# An antibody Fv against the flagellar protein FliT

The target was the flagellar protein FliT from a Chlamydiia bacterium, possibly a single domain of it. The site lay almost entirely on helices and mixed hydrophobic side chains with charged and polar ones. All structures and outcomes here were computed, and none was tested in the laboratory.

Target sequence: MEKLFYEIESTIDQLISNAQVLHRIAFDEGYADESDALRKMQESLLCRLIERDQQLEAFGLKDNLTEKFQIIEEKLSYFSHLNHQLVNKTFQHYSKS

Starting Fv: VH: QVQLVQSGAEVKKPGSSVKVSCKASGGSRIDYYISWVRQAPGQGLEWMGWITLISGRTNYAQKFQGRVIITADESSNTAYMELNSLKSEDTAVYYCAKQYLIIDDDDTDEAPPDGLIWGQGTMVTVSS VL: DIVLTQTPLSLPVSLGDQASISCRSSQSLGLLRILAFLHWYLQKPGQSPKLLIYKASNRESGVPDRFSGSGSGTDFTLKISRVEAEDLGVYFCSQALLLQPITFGAGTKLELK

The two are predicted to dock like this:
Amino acid sequence: MEKLFYEIESTIDQLISNAQVLHRIAFDEGYADESDALRKMQESLLCRLIERDQQLEAFGLKDNLTEKFQIIEEKLSYFSHLNHQLVNKTFQHYSKS
Amino acid sequence: QVQLVQSGAEVKKPGSSVKVSCKASGGSRIDYYISWVRQAPGQGLEWMGWITLISGRTNYAQKFQGRVIITADESSNTAYMELNSLKSEDTAVYYCAKQYLIIDDDDTDEAPPDGLIWGQGTMVTVSS
Amino acid sequence: DIVLTQTPLSLPVSLGDQASISCRSSQSLGLLRILAFLHWYLQKPGQSPKLLIYKASNRESGVPDRFSGSGSGTDFTLKISRVEAEDLGVYFCSQALLLQPITFGAGTKLELK
Repeated sequence: MEKLFYEIESTIDQLISNAQVLHRIAFDEGYADESDALRKMQESLLCRLIERDQQLEAFGLKDNLTEKFQIIEEKLSYFSHLNHQLVNKTFQHYSKS
Repeated sequence: QVQLVQSGAEVKKPGSSVKVSCKASGGSRIDYYISWVRQAPGQGLEWMGWITLISGRTNYAQKFQGRVIITADESSNTAYMELNSLKSEDTAVYYCAKQYLIIDDDDTDEAPPDGLIWGQGTMVTVSS
Repeated sequence: DIVLTQTPLSLPVSLGDQASISCRSSQSLGLLRILAFLHWYLQKPGQSPKLLIYKASNRESGVPDRFSGSGSGTDFTLKISRVEAEDLGVYFCSQALLLQPITFGAGTKLELK
């Protein structure tokens, strides 16, 4: 069961790293191909995270490891913050004339 | 600013297929995905499946698995829903809807809406 | 899978009445629960659903302040402080988690007595 938590944390770490790079290169036409690849990677990592979370729900493990849950929730919140900033940048970029 | 425009109403015979289009304009396709939802006369909303516009990844509701095909043309920013082996109970309005990938919205003044933005609907009538 | 239970299914009112609609979620216990948001939609006859309240309590742009949403966890409420004729229609709650099936309540028809 600790293996599943490790996989979830690793997936969130990859989401964070991916979002940090996207944050730097989004809307830079010199990096359009890289930006597109990173967005595809974000989608794939989110699907993976969802699958792992469904496995946790099936086992009921989230009640057992409070400290690991706190670390994972903090990282997920940080990813959520980065993603919100990217969505806002995207919205502002295409909404302004 | 994203708008969804669907193809026009269709009348079909039982056993045939229908393909409804949904063209998205404005915004980045990378930041959202398209769901298909139907509503039979006088009934509630029924989710059929979704597709991501960036990669074409799909997910289908079990009820429609094997009969529904959802596709996208990335170059035209258009999604399609094809429903095969039509029956009279498939008579419904078919909607496309998009959702942004918004996970946390602590800055509400500048964030886009965090819900579904719906197309106008496509009436599909299946009759003998 | 999340199940959303709306009550009542039909809510007859007089204009000027206060109205209250409930939505109860069979909440997921997964870590991604912080990403699952409840939304409210109004569907008028012959129209597509329109977003009314997002993330339980935030009014969409152009929605009058007589609409309010509240609740958290599994129990959510939509209130209309003073019903007007334009508020009549079917109200749906919906809960979506990213890249998951979308769940809808069965709907509440707000109609004149």

Numbering runs sequentially along each chain rather than following an antibody scheme. Binder residues are marked HC (heavy chain) or LC (light chain), and unmarked residues belong to the target.

At the start, HC CDR-H1 and CDR-H2 met the stretch from Arg39 to Cys47, while CDR-H3 lay along Phe79, Ser80, Asn83, Val87 and Phe91. The LC loops covered the area around Ile50, Asp53, Phe69 and Leu76. Each variant was built on, and compared with, the best design so far, called the incumbent.

## Loop contacts along the helices

The first variant combined HC I30V with LC L97Y, and predicted affinity increased greatly. HC Val30 rested on Arg39 just as isoleucine had. In CDR-L3, LC Leu97 had lacked a steady partner, whereas the larger tyrosine packed against Ile50 and Gln54. That new coverage was a plausible source of the gain, though neither mutation was tried alone. Other contacts rearranged: HC Ile103 reached Leu46 and LC Leu99 reached Cys47, while LC Leu31 left Ile72 and LC Leu32 left Leu49. Both mutations were carried forward.

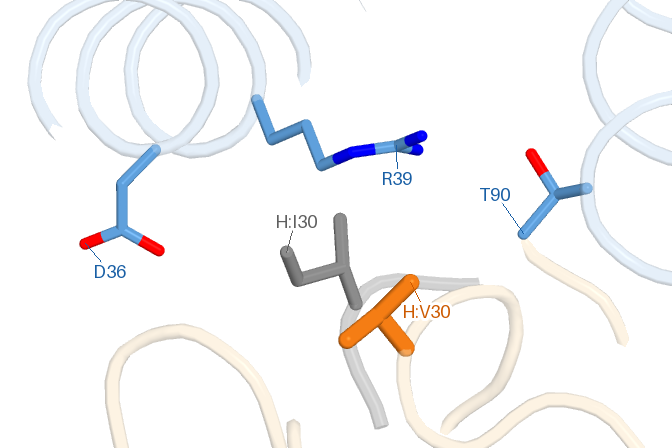
HC I30V near Asp36, Arg39 and Thr90, with the old side chain gray, the new one orange and target residues blue. Each close-up shows one of several predicted models, with close polar atoms joined by dashes; the text counts only contacts that most of the models share.

With HC I102L and LC L31F, the design scored about level with the incumbent. HC Leu102 in CDR-H3 kept the contact with Val87 and added Asn83. LC Phe31 in CDR-L1 retained leucine's packing on Leu56, Glu57 and Phe69 and its backbone hydrogen bond to Asp53. It traded Lys62 for Phe5 and added a backbone bond to Glu57. Both positions apparently accepted another hydrophobic side chain, but the incumbent stayed.

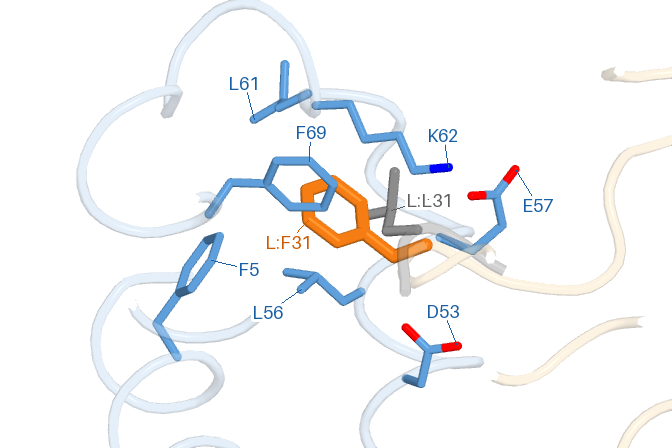
LC L31F among Phe5, Asp53, Leu56, Glu57 and Phe69.

HC I103V and HC P113F, both in CDR-H3, improved the modelled interface. HC Val103 gave up Leu46 but still packed on Leu76 and Phe79, and its backbone bonded to His84 as well as Ser80 and Asn83. HC Pro113 had made no lasting contact, while phenylalanine lay against Val87, Asn88 and Phe91. An aromatic ring suits such a largely nonpolar patch, although either mutation could have contributed. This variant became the incumbent.

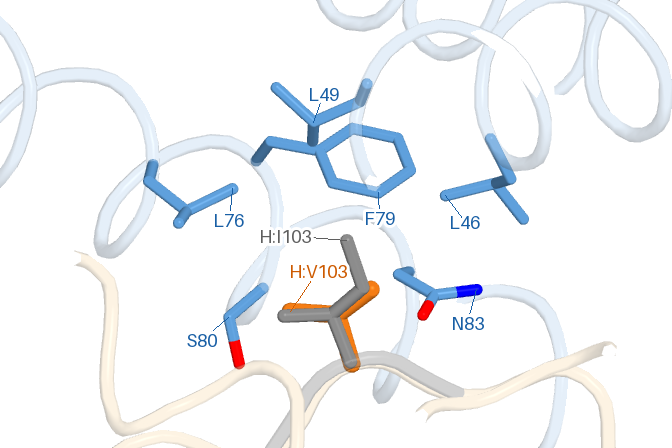
HC I103V beside Leu46, Leu76, Phe79, Ser80 and Asn83.

## Around Cys47 and Lys40

Predicted affinity decreased sharply with HC D105G and LC L99F. HC Asp105 had made a backbone hydrogen bond to Ser80, and LC Leu99 had sat against Cys47. The variant had no reliable binding arrangement from which to read new contacts. Glycine may have loosened CDR-H3, or phenylalanine may have been too bulky beside Cys47.

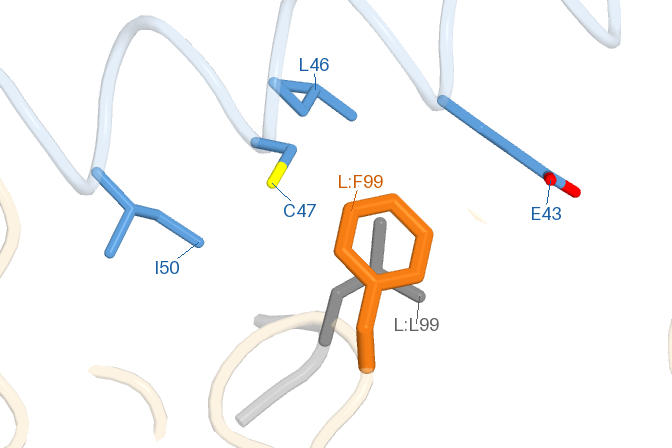
LC L99F with Glu43, Leu46, Cys47 and Ile50.

The pair HC I54K and LC R33K scored far below the incumbent, and its placement on the target was uncertain. HC Ile54 in CDR-H2 had packed on Lys40, so lysine would have brought a positive charge close to both that residue and Arg39. Repulsion there seemed a likelier cause than the conservative change at LC Arg33, which by then only grazed Glu73.

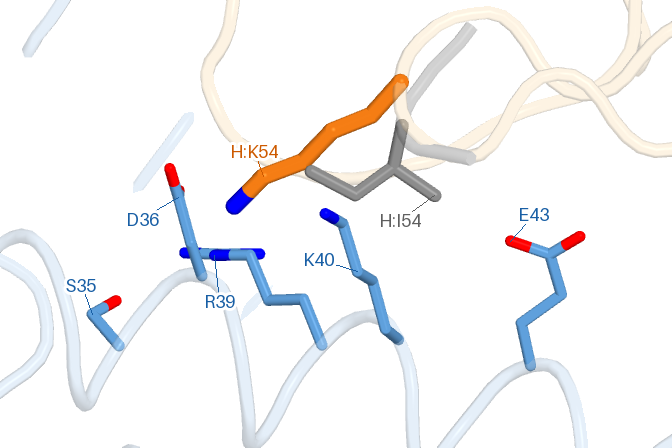
HC I54K near Arg39, Lys40 and Glu43, with the variant laid onto the earlier design's pose.

## CDR-L1, CDR-H3 and their neighbours

Under LC G30T and LC L31D, the modelled interface deteriorated badly. LC Gly30 had brushed Asp53 and Glu57, but threonine found no stable partner. LC Leu31 had bonded to Asp53 through its backbone and packed on Leu56, Glu57, Leu61 and Phe69, whereas aspartate only skimmed Phe69 and Glu73. The binder shifted, and HC Asp31 lost its salt bridge to Arg39. A carboxylate was probably ill suited to a greasy pocket bordered by acids.

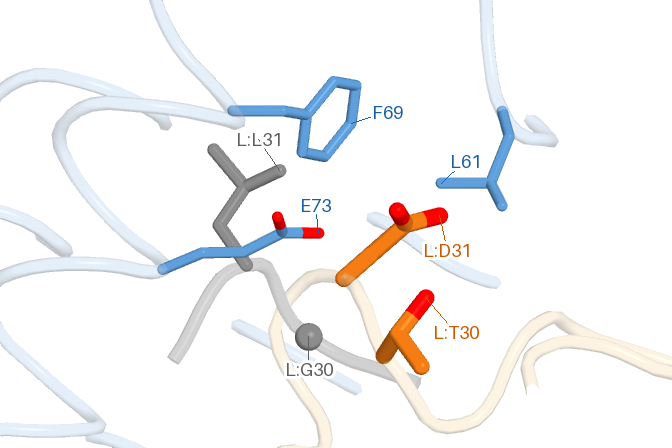
LC L31D and LC G30T with Leu61, Phe69 and Glu73, the old binder laid onto the new pose.

HC V103S with HC F113T brought a large decrease in predicted affinity. HC Ser103 kept only a faint contact with His84, losing valine's packing and backbone bonds, and HC Thr113 held none of phenylalanine's partners. The binder moved, and HC Leu101 no longer bonded to Asn83. Small hydroxyl-bearing side chains presumably could not cover these nonpolar surfaces, but the two effects could not be separated.

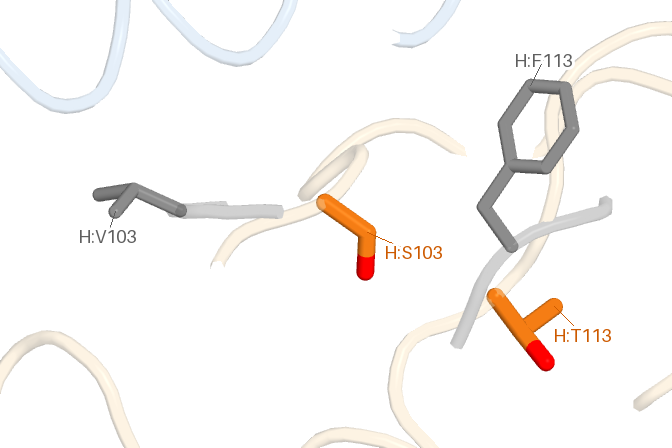
HC V103S and HC F113T, with the old binder laid onto the new pose and no target residue close enough to draw.

Next came LC I34T and LC L98W, which scored well below the incumbent, by a wide margin. LC Ile34 had packed on Leu76, while threonine merely brushed Glu73. LC Leu98 had lightly touched Leu46 and Ile50, and tryptophan pressed onto Leu46, Leu76 and Phe79. The binder shifted, however, and HC Val103 lost Phe79 and its backbone bond to Ser80. The indole may have competed for space that CDR-H3 already used, so more packing at one position need not help the whole.

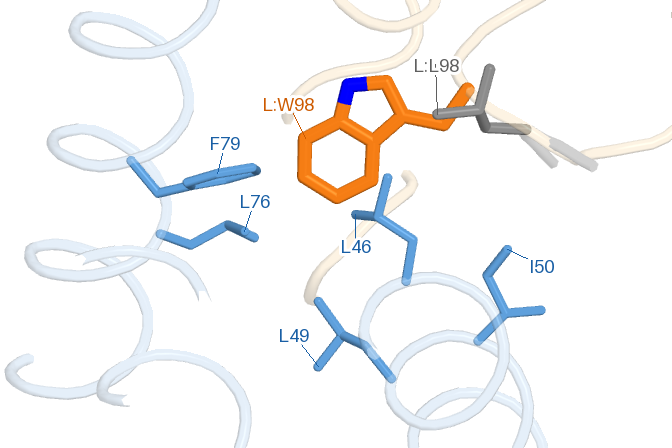
LC L98W against Leu46, Leu76 and Phe79.

For HC I102T with LC L31N, predicted affinity fell steeply and no dependable complex emerged. HC Ile102 had lain across Asn83, His84 and Val87, and LC Leu31 had occupied the pocket by Leu56, Leu61 and Phe69. Both replacements were more polar. Since the earlier hydrophobic exchanges at these same positions had been tolerated, loss of nonpolar surface was a reasonable explanation.

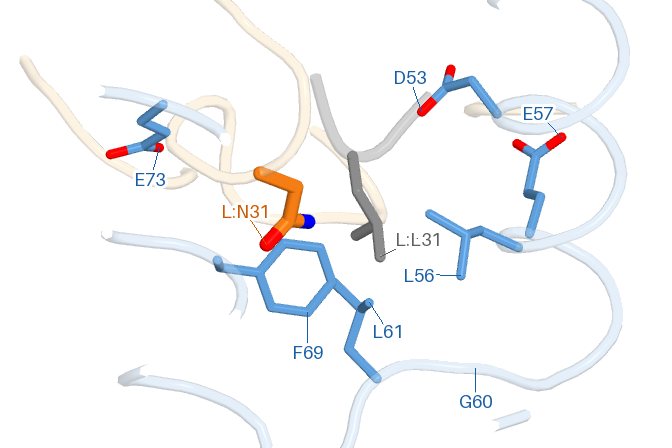
LC L31N near Asp53, Leu56, Glu57, Leu61 and Phe69.

HC V103Y and LC G30F caused a severe deterioration of the modelled interface, leaving the binder without a well-defined position. HC position 103 had accommodated isoleucine and valine against Leu76 and Phe79, but tyrosine might have pushed its backbone away from Ser80, Asn83 and His84. Phenylalanine at LC position 30 also added considerable bulk where glycine had only just met Asp53 and Glu57.

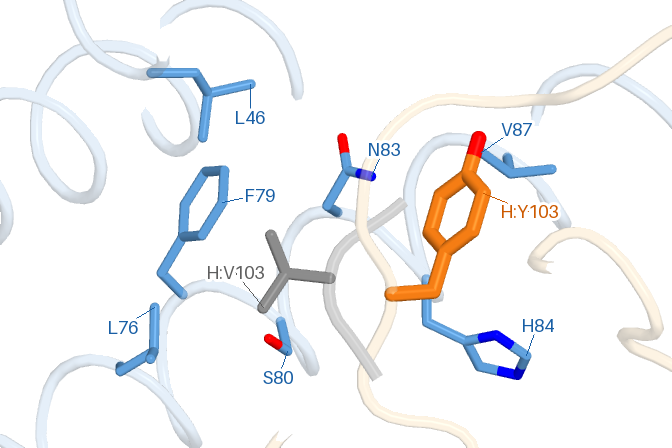
HC V103Y among Leu76, Phe79, Ser80, Asn83 and His84.

The variant carrying HC S55Y and LC L31Y scored much lower than the incumbent and could not be placed with confidence. HC Ser55 had touched Lys40 and hydrogen-bonded to Glu43, a short-range arrangement that tyrosine would struggle to reproduce. At LC position 31, phenylalanine had already been accommodated, so a ring alone was unlikely to be the problem. The added hydroxyl or the CDR-H2 mutation could have been responsible.

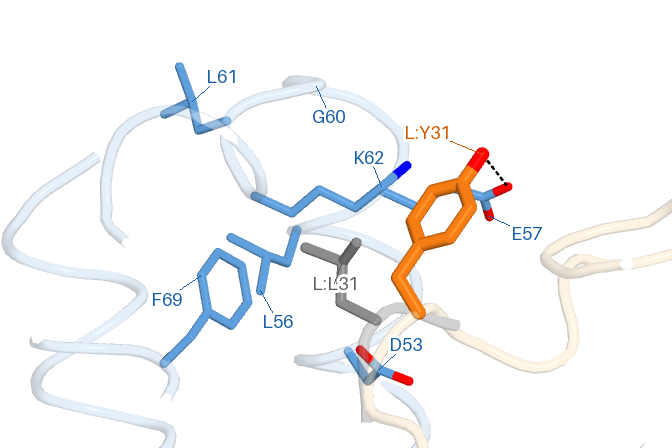
LC L31Y beside Asp53, Leu56, Glu57, Leu61 and Phe69.

When HC D31S was paired with LC L99R, predicted affinity decreased drastically. HC Asp31 in CDR-H1 had formed a salt bridge with Arg39 and touched Val87 and Thr90, and serine could not supply that charge. Arginine, meanwhile, put a long, charged side chain where LC Leu99 had packed on Cys47. With no trustworthy model of the complex, either explanation remained open.

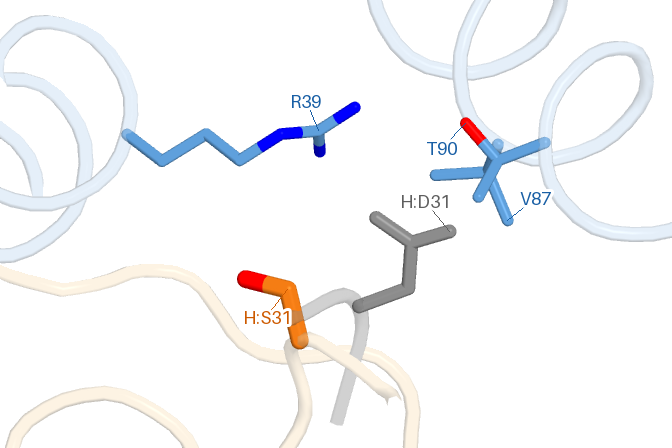
HC D31S near Arg39, Val87 and Thr90, with the variant laid onto the earlier design's pose.

HC V103Q together with LC L31H also scored far below the incumbent, again without a settled binding mode. These mutations brought polar groups to the surface of Leu76 and Phe79 and to the pocket by Phe69, respectively. Burying such groups without hydrogen-bond partners is costly, which would fit the earlier polar substitutions at both positions.

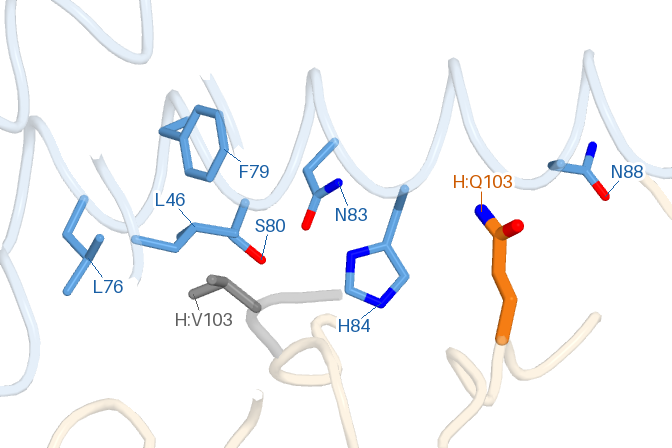
HC V103Q near Leu76, Phe79 and Ser80, with the variant laid onto the earlier design's pose.

## The His84 side and the flanking loops

Predicted affinity was essentially unchanged by HC D104G and HC D105P. HC Asp104 had packed on and hydrogen-bonded to His84, and glycine kept a bond through its backbone. HC Pro105 lost the backbone bond to Ser80 and only grazed Ser80 and His84. HC Asp106 picked up His84 and HC Ala111 met Phe91, perhaps compensating. Neither replaced aspartate appeared essential, so the earlier drop with HC D105G was probably not a matter of lost charge. The incumbent was retained.

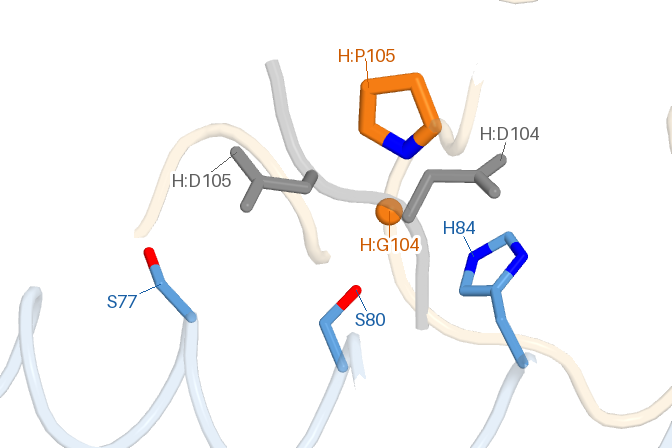
HC D104G and HC D105P alongside Ser77, Ser80 and His84.

The modelled interface deteriorated greatly with HC I54H and HC I102H, and the binder's location became uncertain. Each isoleucine had supplied aliphatic packing, HC Ile54 on Lys40 and HC Ile102 on Asn83, His84 and Val87. A flat, polar imidazole was plausibly a poor substitute at either position.

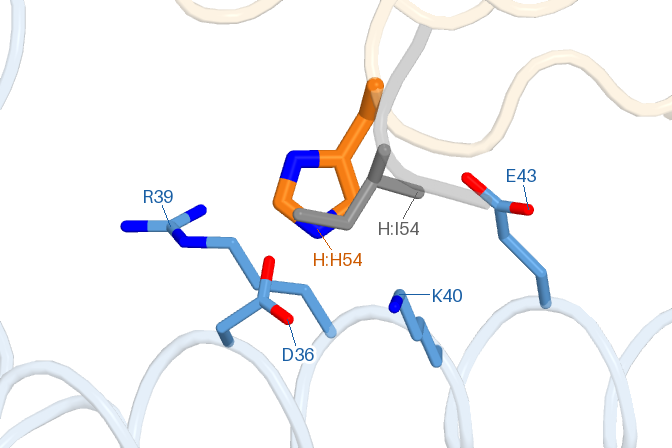
HC I54H next to Asp36, Arg39, Lys40 and Glu43.

Combining HC V30D with HC F113L lowered predicted affinity substantially and gave no convincing complex. HC Val30 had packed on Arg39, and although aspartate might seem a natural partner for arginine, HC Asp31 already filled that role. Leucine would probably have covered less of Val87, Asn88 and Phe91 than HC Phe113. Earlier designs had managed without any contact from that position, however, so the old contacts did not fully explain so large a drop.

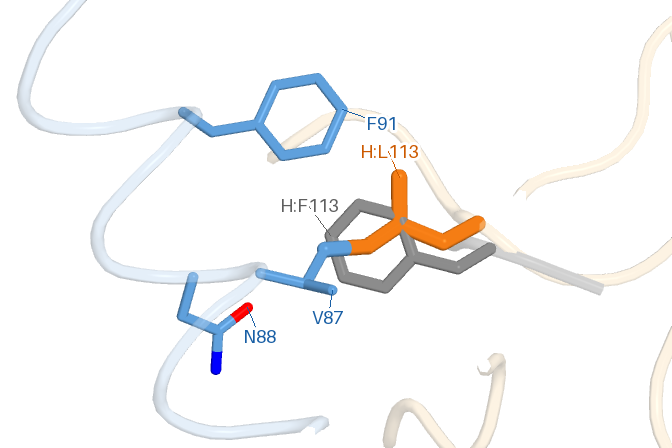
HC F113L facing Val87, Asn88 and Phe91.

LC G30P and LC Y97R scored on a par with the incumbent. LC Pro30 packed on Glu57, which glycine had scarcely reached. LC Tyr97 had packed on Ile50 and Gln54 and hydrogen-bonded to Asp53, while arginine kept Ile50 and formed salt bridges with Asp53 and Glu57. The charge suited this acidic patch, but the backbone bond from HC Leu101 to Asn83 was lost, and the gains and losses may have cancelled. Neither mutation was kept.

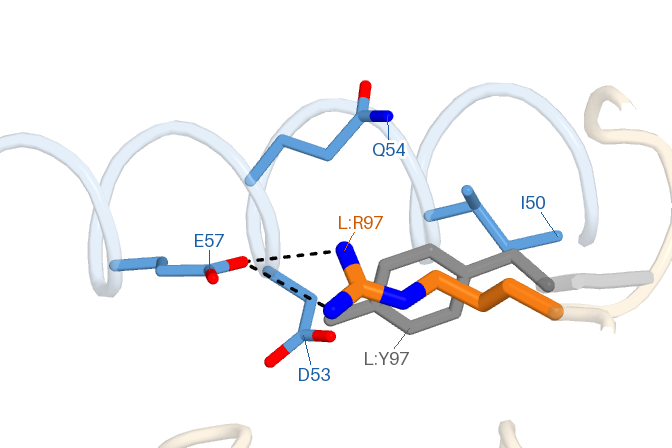
LC Y97R with Ile50, Asp53, Gln54 and Glu57.

With HC S28V and HC D31L in CDR-H1, the design fell far below the incumbent. HC Ser28 had rested on Tyr94 and HC Asp31 had paired with Arg39, but neither replacement held a steady contact. The binder shifted, HC Ile102 left His84 and Val87, and HC Leu101 lost its bond to Asn83. As with HC D31S, the result suggested that the salt bridge helped position the heavy chain.

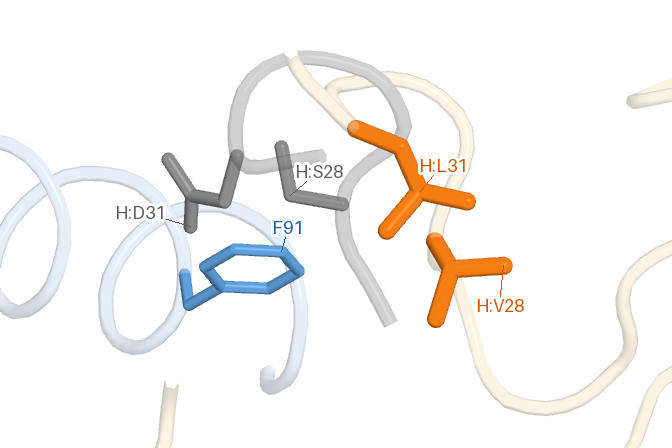
HC D31L and HC S28V with Phe91, the old binder laid onto the new pose.

## The interface as a whole

The best design was the third variant, carrying HC I30V, HC I103V, HC P113F and LC L97Y. It scored far above the starting Fv, although confidence in its modelled interface was only moderate.

Final Fv: VH: QVQLVQSGAEVKKPGSSVKVSCKASGGSRVDYYISWVRQAPGQGLEWMGWITLISGRTNYAQKFQGRVIITADESSNTAYMELNSLKSEDTAVYYCAKQYLIVDDDDTDEAPFDGLIWGQGTMVTVSS VL: DIVLTQTPLSLPVSLGDQASISCRSSQSLGLLRILAFLHWYLQKPGQSPKLLIYKASNRESGVPDRFSGSGSGTDFTLKISRVEAEDLGVYFCSQAYLLQPITFGAGTKLELK

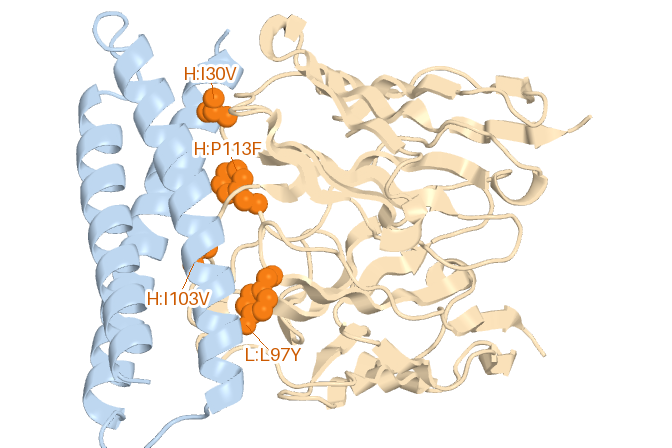
The final complex, with the target pale blue, the binder pale orange and side chains that differ from the start as orange spheres.

Because mutations came in pairs, the preferences at individual positions remained inferences. The predictions favored a CDR-H3 with aliphatic side chains at HC positions 102 and 103, the latter against Leu76 and Phe79, and backbone hydrogen bonds to Ser80, Asn83 and His84. They also favored phenylalanine at HC position 113, over Val87 and Phe91. On the light chain, they favored leucine or phenylalanine at LC position 31 near Phe69, and tyrosine or arginine at LC position 97, able to pack on Ile50 while bonding to Asp53.

Around these contacts, the predictions favored keeping HC Asp31 opposite Arg39, HC Ile54 on Lys40, HC Ser55 by Glu43, LC Ile34 on Leu76 and LC Leu99 on Cys47, while allowing some freedom at HC positions 104 and 105. They argued against polar or charged groups at the hydrophobic contacts, positive charge beside Lys40, and large aromatics crowding the space around HC Val103.